# Mutational analysis of a minibinder against a nucleotide modification associated domain-containing protein

Target sequence: MATQINPMTRGGYFKFHAEMCKQALELSMRKNHDYSGGEDGSNPFQNFMFVEAMALGVTTEQGFMVRLADKIKRLSGFCKTGTFQVSDESFEDTCIDVINYVCLLAAYVQSKGQKARY

Starting sequence of the 80-residue binder: GPPRYVPRGEIERVAREVVEQFRARFRAAETPSEFALVILDALDELARRLNADPSQLKLGLEVMAEALQPEVAALKRRQQ

Predicted starting complex, target first:
């Protein structure tokens, strides 16, 4: 039996957009809760700041960009082949990670005062 | 599962095992950016394996940083 392709309506897309952002936030909150149960564990940038601290010439911002580029490469692979080749991560999981890393990058840049004035 | 208290010796053992798990990838990295990606993957694995009380995260990172020093030094030598 042939499967008909039914494109999402505009309203359906906004509903999907909201649900995906909700899932991304829920994941982010779970990870923060798991790593930040005390006051000292509340730094959401800790892993990326750790990379900078290793003194390889990779800044925290560059660490976010390296991780994002890796996730984009995985998405590009799916689009090229029609399959997601990374066995331990689904296409949807990768999309959610991209959302969260962009949010973290934006928050990190803001925390440096680059957008604090508005 | 929910986070648990992890004995210090287990944190030390797991951190070193994670570095060993990723050692071939650390050695294959040709650039600081490639190396940084491996670090980030290793940190994710450390967090997954420990599932430790968040108050213990700093110890895990300190042990990881110490365990990584030989691989960091090796990368820096390759960059000279």
């Amino acid at each position: 039996m042939a499967t008909q392709i039914n494109p999402m309506t505009r309203g359906g897309y906004f509903k999907f957009h909201a649900e995906m952002c909700k899932q991304a936030l829920e994941l982010s909150m779970r990870k923060n809760h798991d790593y930040s149960g005390g006051e000292d564990g509340s730094n959401p940038f800790q892993n990326f700041m750790f990379v900078e601290a290793m003194a390889l010439g990779v800044t925290t911002e560059q660490g976010f960009m390296v991780r994002l580029a890796d996730k984009i490469k995985r998405l590009s692979g799916f689009c090229k082949t029609g399959t997601f080749q990374v066995s331990d991560e689904s296409f949807e999981d990768t999309c959610i990670d991209v959302i969260n890393y962009v949010c973290l990058l934006a928050a990190y840049v803001q925390s440096k005062g680059q957008k604090a004035r508005y | 599962g929910p986070p648990r208290y992890v004995p210090r010796g287990e944190i030390e053992r797991v951190a070193r095992e994670v570095v060993e798990q990723f050692r071939a990838r650390f050695r294959a990295a040709e650039t600081p950016s490639e190396f940084a990606l491996v670090i980030l993957d290793a940190l994710d694995e450390l967090a997954r394996r420990l599932n430790a009380d968040p108050s213990q995260l700093k110890l895990g990172l300190e042990v990881m940083a110490e365990a990584l020093q030989p691989e960091v030094a090796a990368l820096k030598r390759r960059q000279q």

The site on this nucleotide modification associated domain-containing protein is largely helical. It combines hydrophobic residues (F48, F50, V51, M54, L56, V58, V66) with polar and charged ones (D34, Y35, Q46, N47, R67, D70), and the binder meets it with helices 2 and 3. All structures and effects on binding are computed, not measured. Mutations are always in the binder, and each variant is made from the baseline, the best design so far.

## 1. P3R/L57A

Set against the starting design, the P3R/L57A variant is predicted to bind better. In a binder loop, R3 forms a salt bridge with target D34, where proline made no steady contact. On helix 3, A57 rests against target Y35, which leucine only grazed. Either could explain the gain, and both enter the baseline.

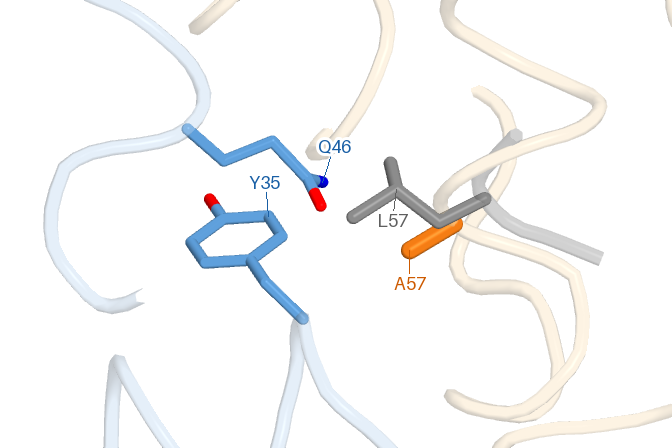
L57A beside target Y35 and Q46, with the old side chain gray, the new one orange and target residues blue. The close-ups each come from a single predicted structure, whose polar contacts are dashed; the description keeps to bonds found in a majority of the models.

## 2. S33M/L43A/L61T

What S33M/L43A/L61T does is sharply reduce predicted binding. M33 gains packing on target V58, Q62 and V66, and T61 hydrogen-bonds to target Y118. However, A43 loses target F50 and T61 loses target Q46, suggesting that the new contacts cannot replace two leucines.

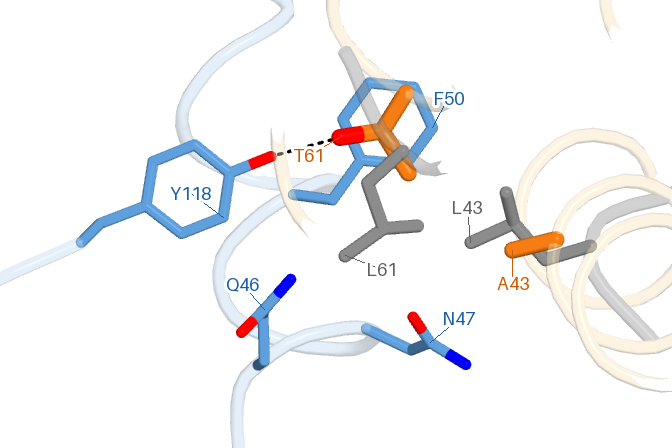
L61T and L43A with target Q46, N47, F50 and Y118.

## 3. A36Y/L61A/L68N

Put simply, A36Y/L61A/L68N makes the modelled binder hold far less tightly. No reliable pose emerges. Tyrosine may crowd the space beside target V58 where alanine sat, while the other mutations remove leucines that covered target F50.

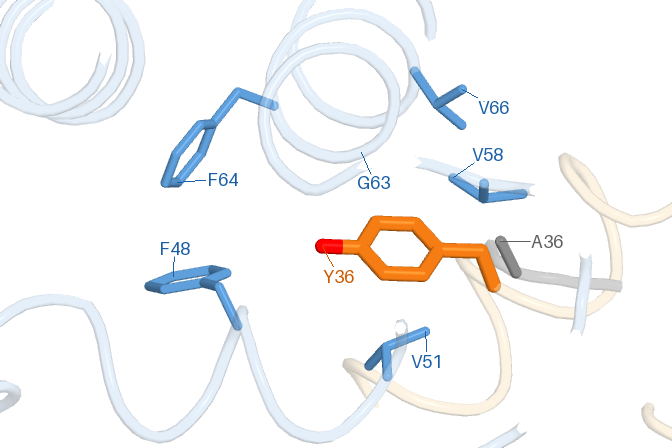
A36Y among target V51, V58, G63 and V66.

## 4. P32L/L40W

The P32L/L40W variant is far inferior to the baseline in predicted binding. The model cannot place it with confidence. P32 lay against target L56, while L40 nestled among target N47, F48, V51 and R67, a space that may be too small for tryptophan.

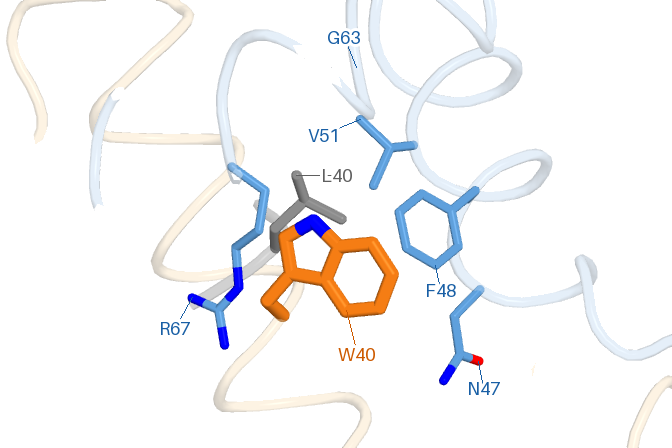
L40W with target N47, F48, V51 and R67.

## 5. A47G/A65K

The effect of A47G/A65K is to leave predicted binding about as it was. G47 nearly loses alanine's contact with target Y35, while K65 keeps target F50 and adds M54, presumably through its aliphatic stem. The changes may be minor or may cancel, and neither is retained here.

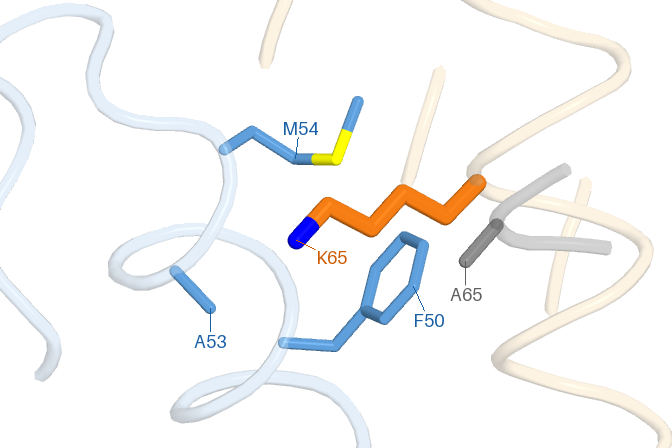
A65K beside target F50, A53 and M54.

## 6. F35A/A36I/S55Y

With F35A/A36I/S55Y, the binder is expected to grip much more weakly. I36 reaches target V51 and V66 as well as V58, but Y55 finds no steady partner, and both A35 and P32 lose target L56. Lost aromatic packing or displacement by the larger isoleucine could be responsible.

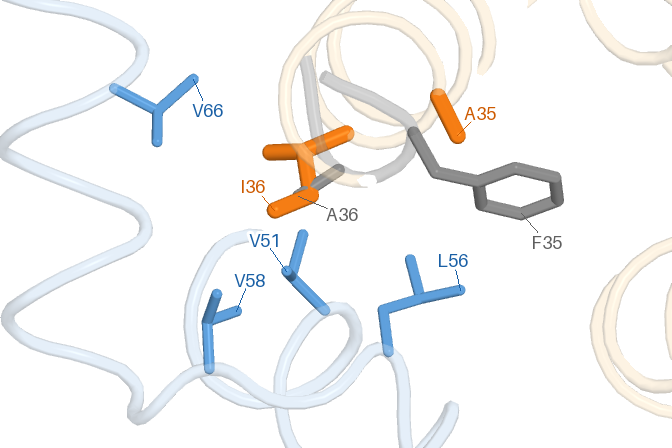
A36I and F35A with target V51, L56, V58 and V66.

## 7. L40M/D44Y

Against the baseline, L40M/D44Y shows far poorer computed binding. Its position on the target is uncertain. Methionine is hydrophobic but lacks the branched shape of L40, and tyrosine cannot reproduce the salt bridge from D44 to target R67.

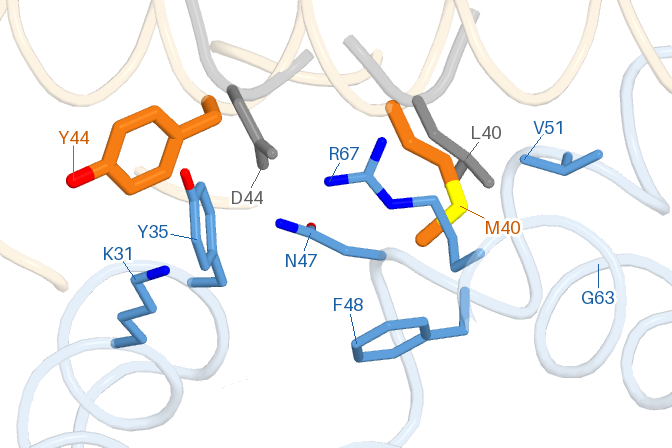
L40M and D44Y near target Y35, N47, F48, V51 and R67.

## 8. A36S/D44N/A65S

A36S/D44N/A65S leaves modelled binding essentially unchanged. N44 trades the salt bridge with target R67 for a hydrogen bond to target N47, and the R3 salt bridge also disappears, so neither pairing seems indispensable. S36 only brushes the target's hydrophobic surface, while S65 keeps target F50. The baseline stands.

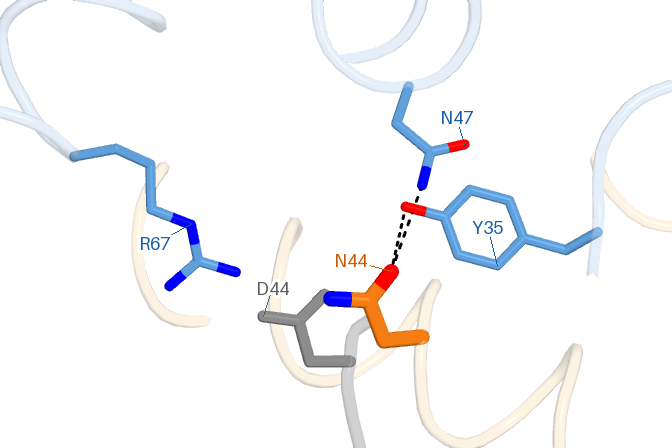
D44N with target Y35, N47 and R67.

## 9. S33I/L43I/P54T

In short, S33I/L43I/P54T greatly loosens the predicted hold on the target. I33 gains packing on target V58 and V66, I43 keeps leucine's partners, and T54 loses target G37. Binder L37 also leaves target D70. These modest shifts do not readily explain so large a loss.

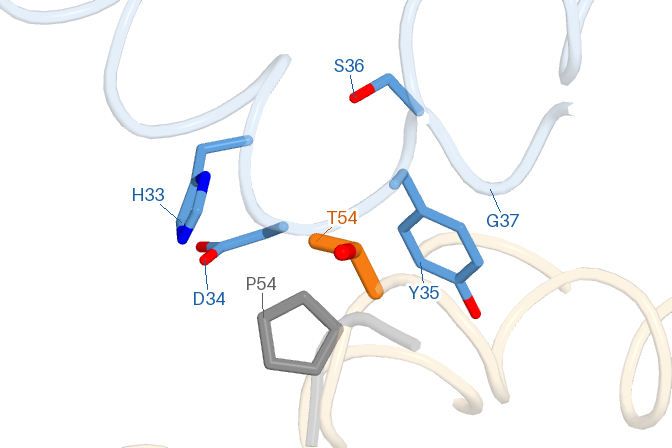
P54T beside target H33, D34 and G37.

## 10. R3M/L40V

Compared with the baseline, R3M/L40V is predicted to bind far worse. No dependable pose is found. Methionine cannot pair with target D34, but variant 8 tolerated losing that bridge. The likelier cause is valine, which may be too short to fill the L40 pocket.

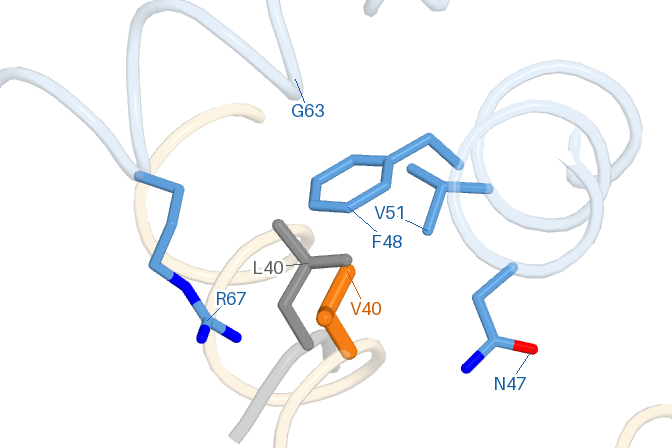
L40V with target N47, F48, V51 and R67.

## 11. A36L/L43N

What A36L/L43N does is cut predicted binding severely. The complex has no well-defined arrangement. Leucine adds bulk beside target V58, and asparagine puts a polar amide where L43 met the ring of target F50. Either could disturb the seating of helix 2.

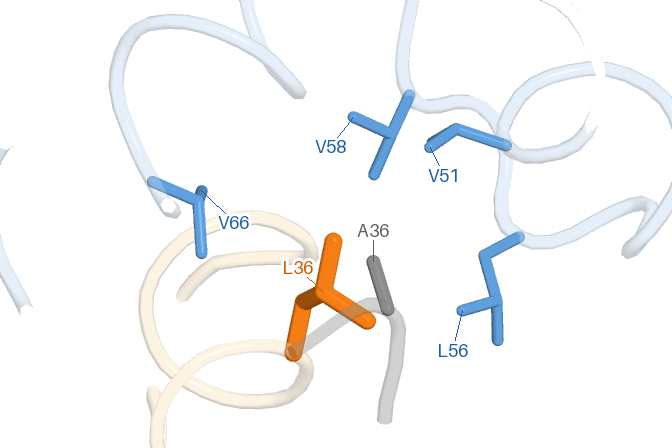
A36L among target V51, L56, V58 and V66.

## 12. L68S/Q69F

Put simply, L68S/Q69F makes the modelled binder far less adherent. No convincing pose remains. L68 covered target F50 and M54, whereas Q69 scarcely reached M54. A neighbouring phenylalanine apparently cannot make up for the lost leucine, or is itself disruptive.

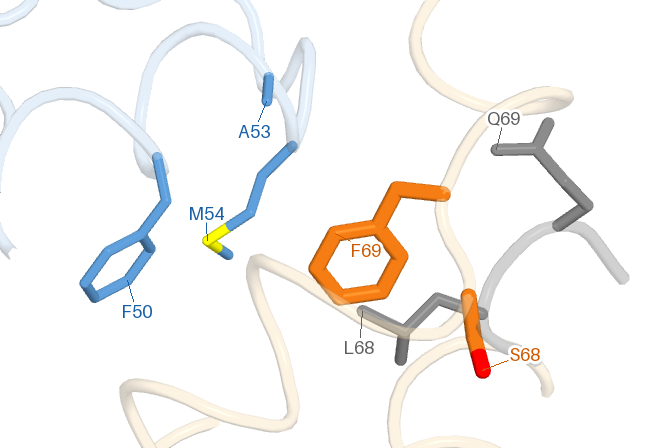
L68S and Q69F near target F50, A53 and M54.

## 13. I39Q/K58R

Set against the baseline, I39Q/K58R is inferior in predicted binding. Q39 touches target M54 but gives up isoleucine's packing on F50 and V51, while R58 stays as marginal to target Q46 as lysine was. Poorer hydrophobic fit at position 39 is the more plausible explanation.

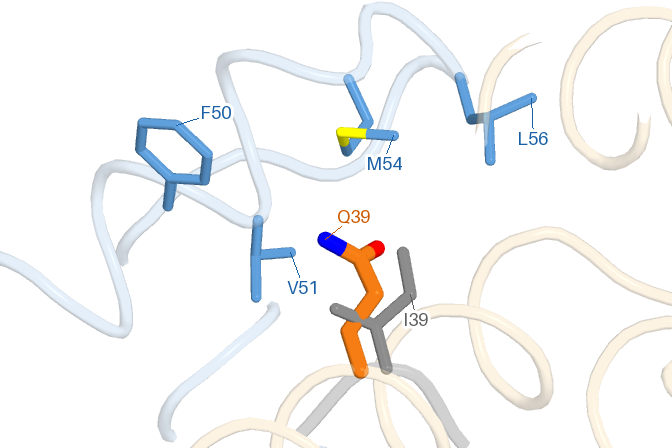
I39Q with target F50, V51, M54 and L56.

## 14. I39L/K76L

The effect of I39L/K76L is to reduce computed binding. L39 keeps target F50 and V51, but L76 loses lysine's packing on target L56, as does neighbouring binder L75. The cost may come from that end of helix 3 or from altered branching at position 39.

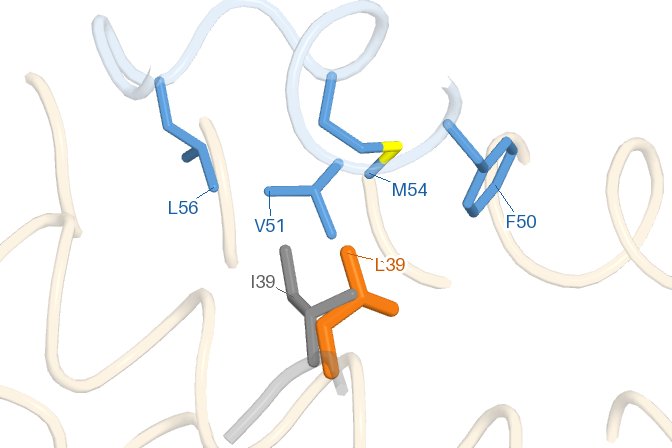
I39L with target F50, V51, M54 and L56.

## 15. R3H/D44Q/L61V

With R3H/D44Q/L61V, the binder is expected to hold much less tightly. H3 exchanges the bridge to target D34 for packing on H33, Q44 meets target R67 through a hydrogen bond instead of a salt bridge, and V61 loses target Q46. Since variant 8 tolerated losing both bridges, suspicion falls on shortening L61.

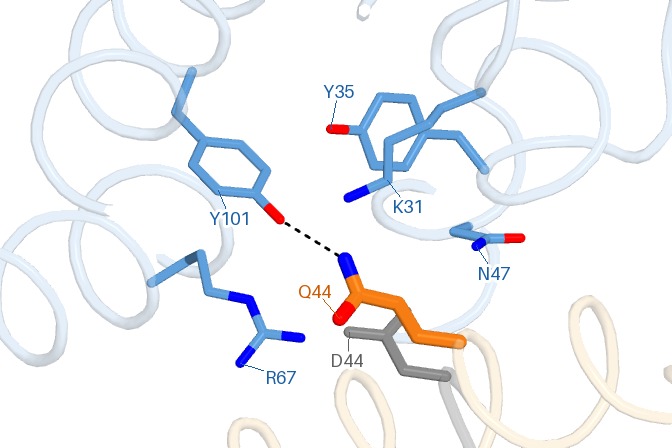
D44Q with target Y35, N47 and R67.

## 16. L37K/A47G/D53A

The L37K/A47G/D53A variant is superior to the baseline in predicted binding. K37 preserves leucine's packing on target V66 and D70 and adds a salt bridge to D70, despite the like charge of target R67 nearby. G47 barely reaches target Y35, and position 53 makes no steady contact before or after. The new bridge is a plausible, though not isolated, source of the gain. All three mutations enter the baseline.

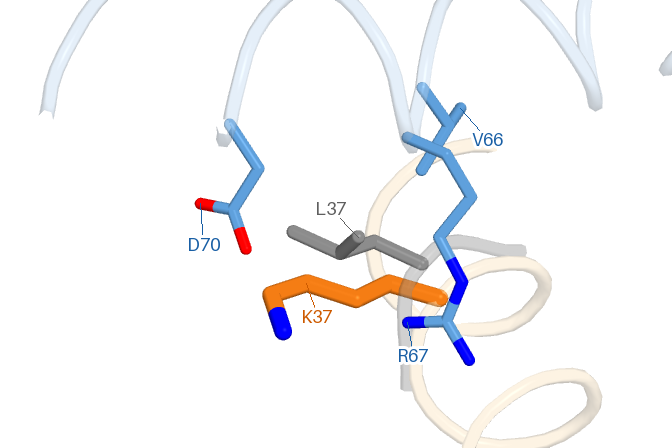
L37K with target V66, R67 and D70.

## 17. P32A/L40D/A65F

What P32A/L40D/A65F does is lower predicted binding drastically. The binder has no credible placement. Aspartate brings charge into the largely hydrophobic L40 pocket, probably at a cost that nearby target R67 cannot repay. Removing proline beside target L56 or adding bulk beside target F50 may also contribute.

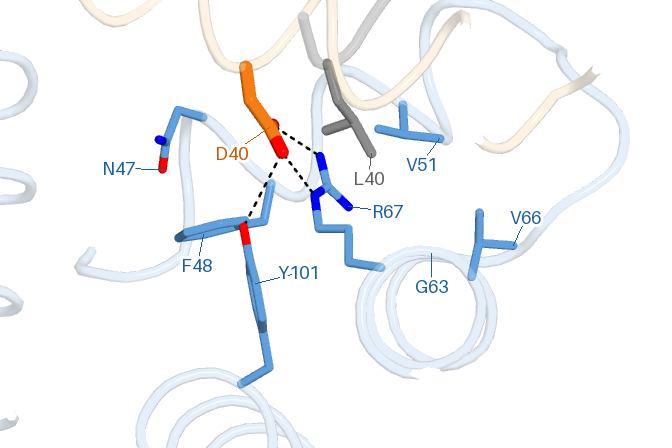
L40D with target N47, F48, V51 and R67.

## The final design and what the target favors

The best design is variant 16, which carries P3R/L37K/A47G/D53A/L57A. It has a confidently modelled interface and is predicted to bind far better than the start.

Final sequence: GPRRYVPRGEIERVAREVVEQFRARFRAAETPSEFAKVILDALDELGRRLNAAPSQAKLGLEVMAEALQPEVAALKRRQQ

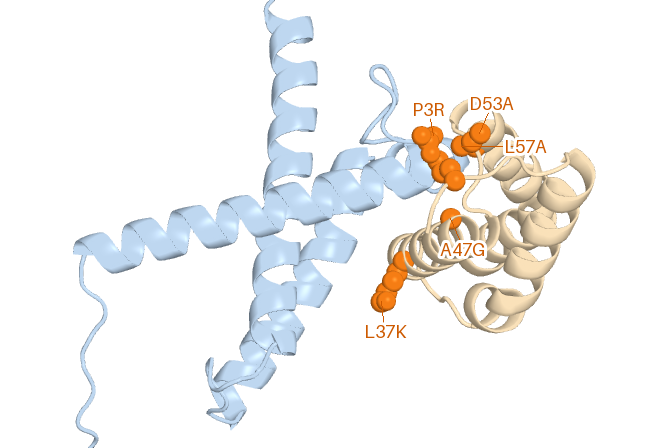
The final complex, with the target pale blue, the binder pale orange and side chains that differ from the start as orange spheres.

Because mutations were always made together, preferences at single positions are inferences. The predictions favor leucine at binder position 40, among target N47, F48, V51 and R67: every variant replacing it, whether with a larger, smaller, unbranched or charged residue, loses a reliable pose. They also favor keeping I39, L43, L61 and L68 around target F50, V51 and M54, and P32 and F35 against target L56. Position 36 appears to need a small side chain, since serine is tolerated while tyrosine, isoleucine and leucine all accompany large losses.

Around this hydrophobic core, the predictions favor lysine at binder position 37, opposite target D70. Binder D41 and D44 pair with target R67, although position 44 can accept asparagine. Binder R3 accompanies a gain, but in the final model it rests on target G37 rather than pairing with D34. The changes to avoid are shortening or polarizing the core side chains and adding bulk at positions 36 and 40.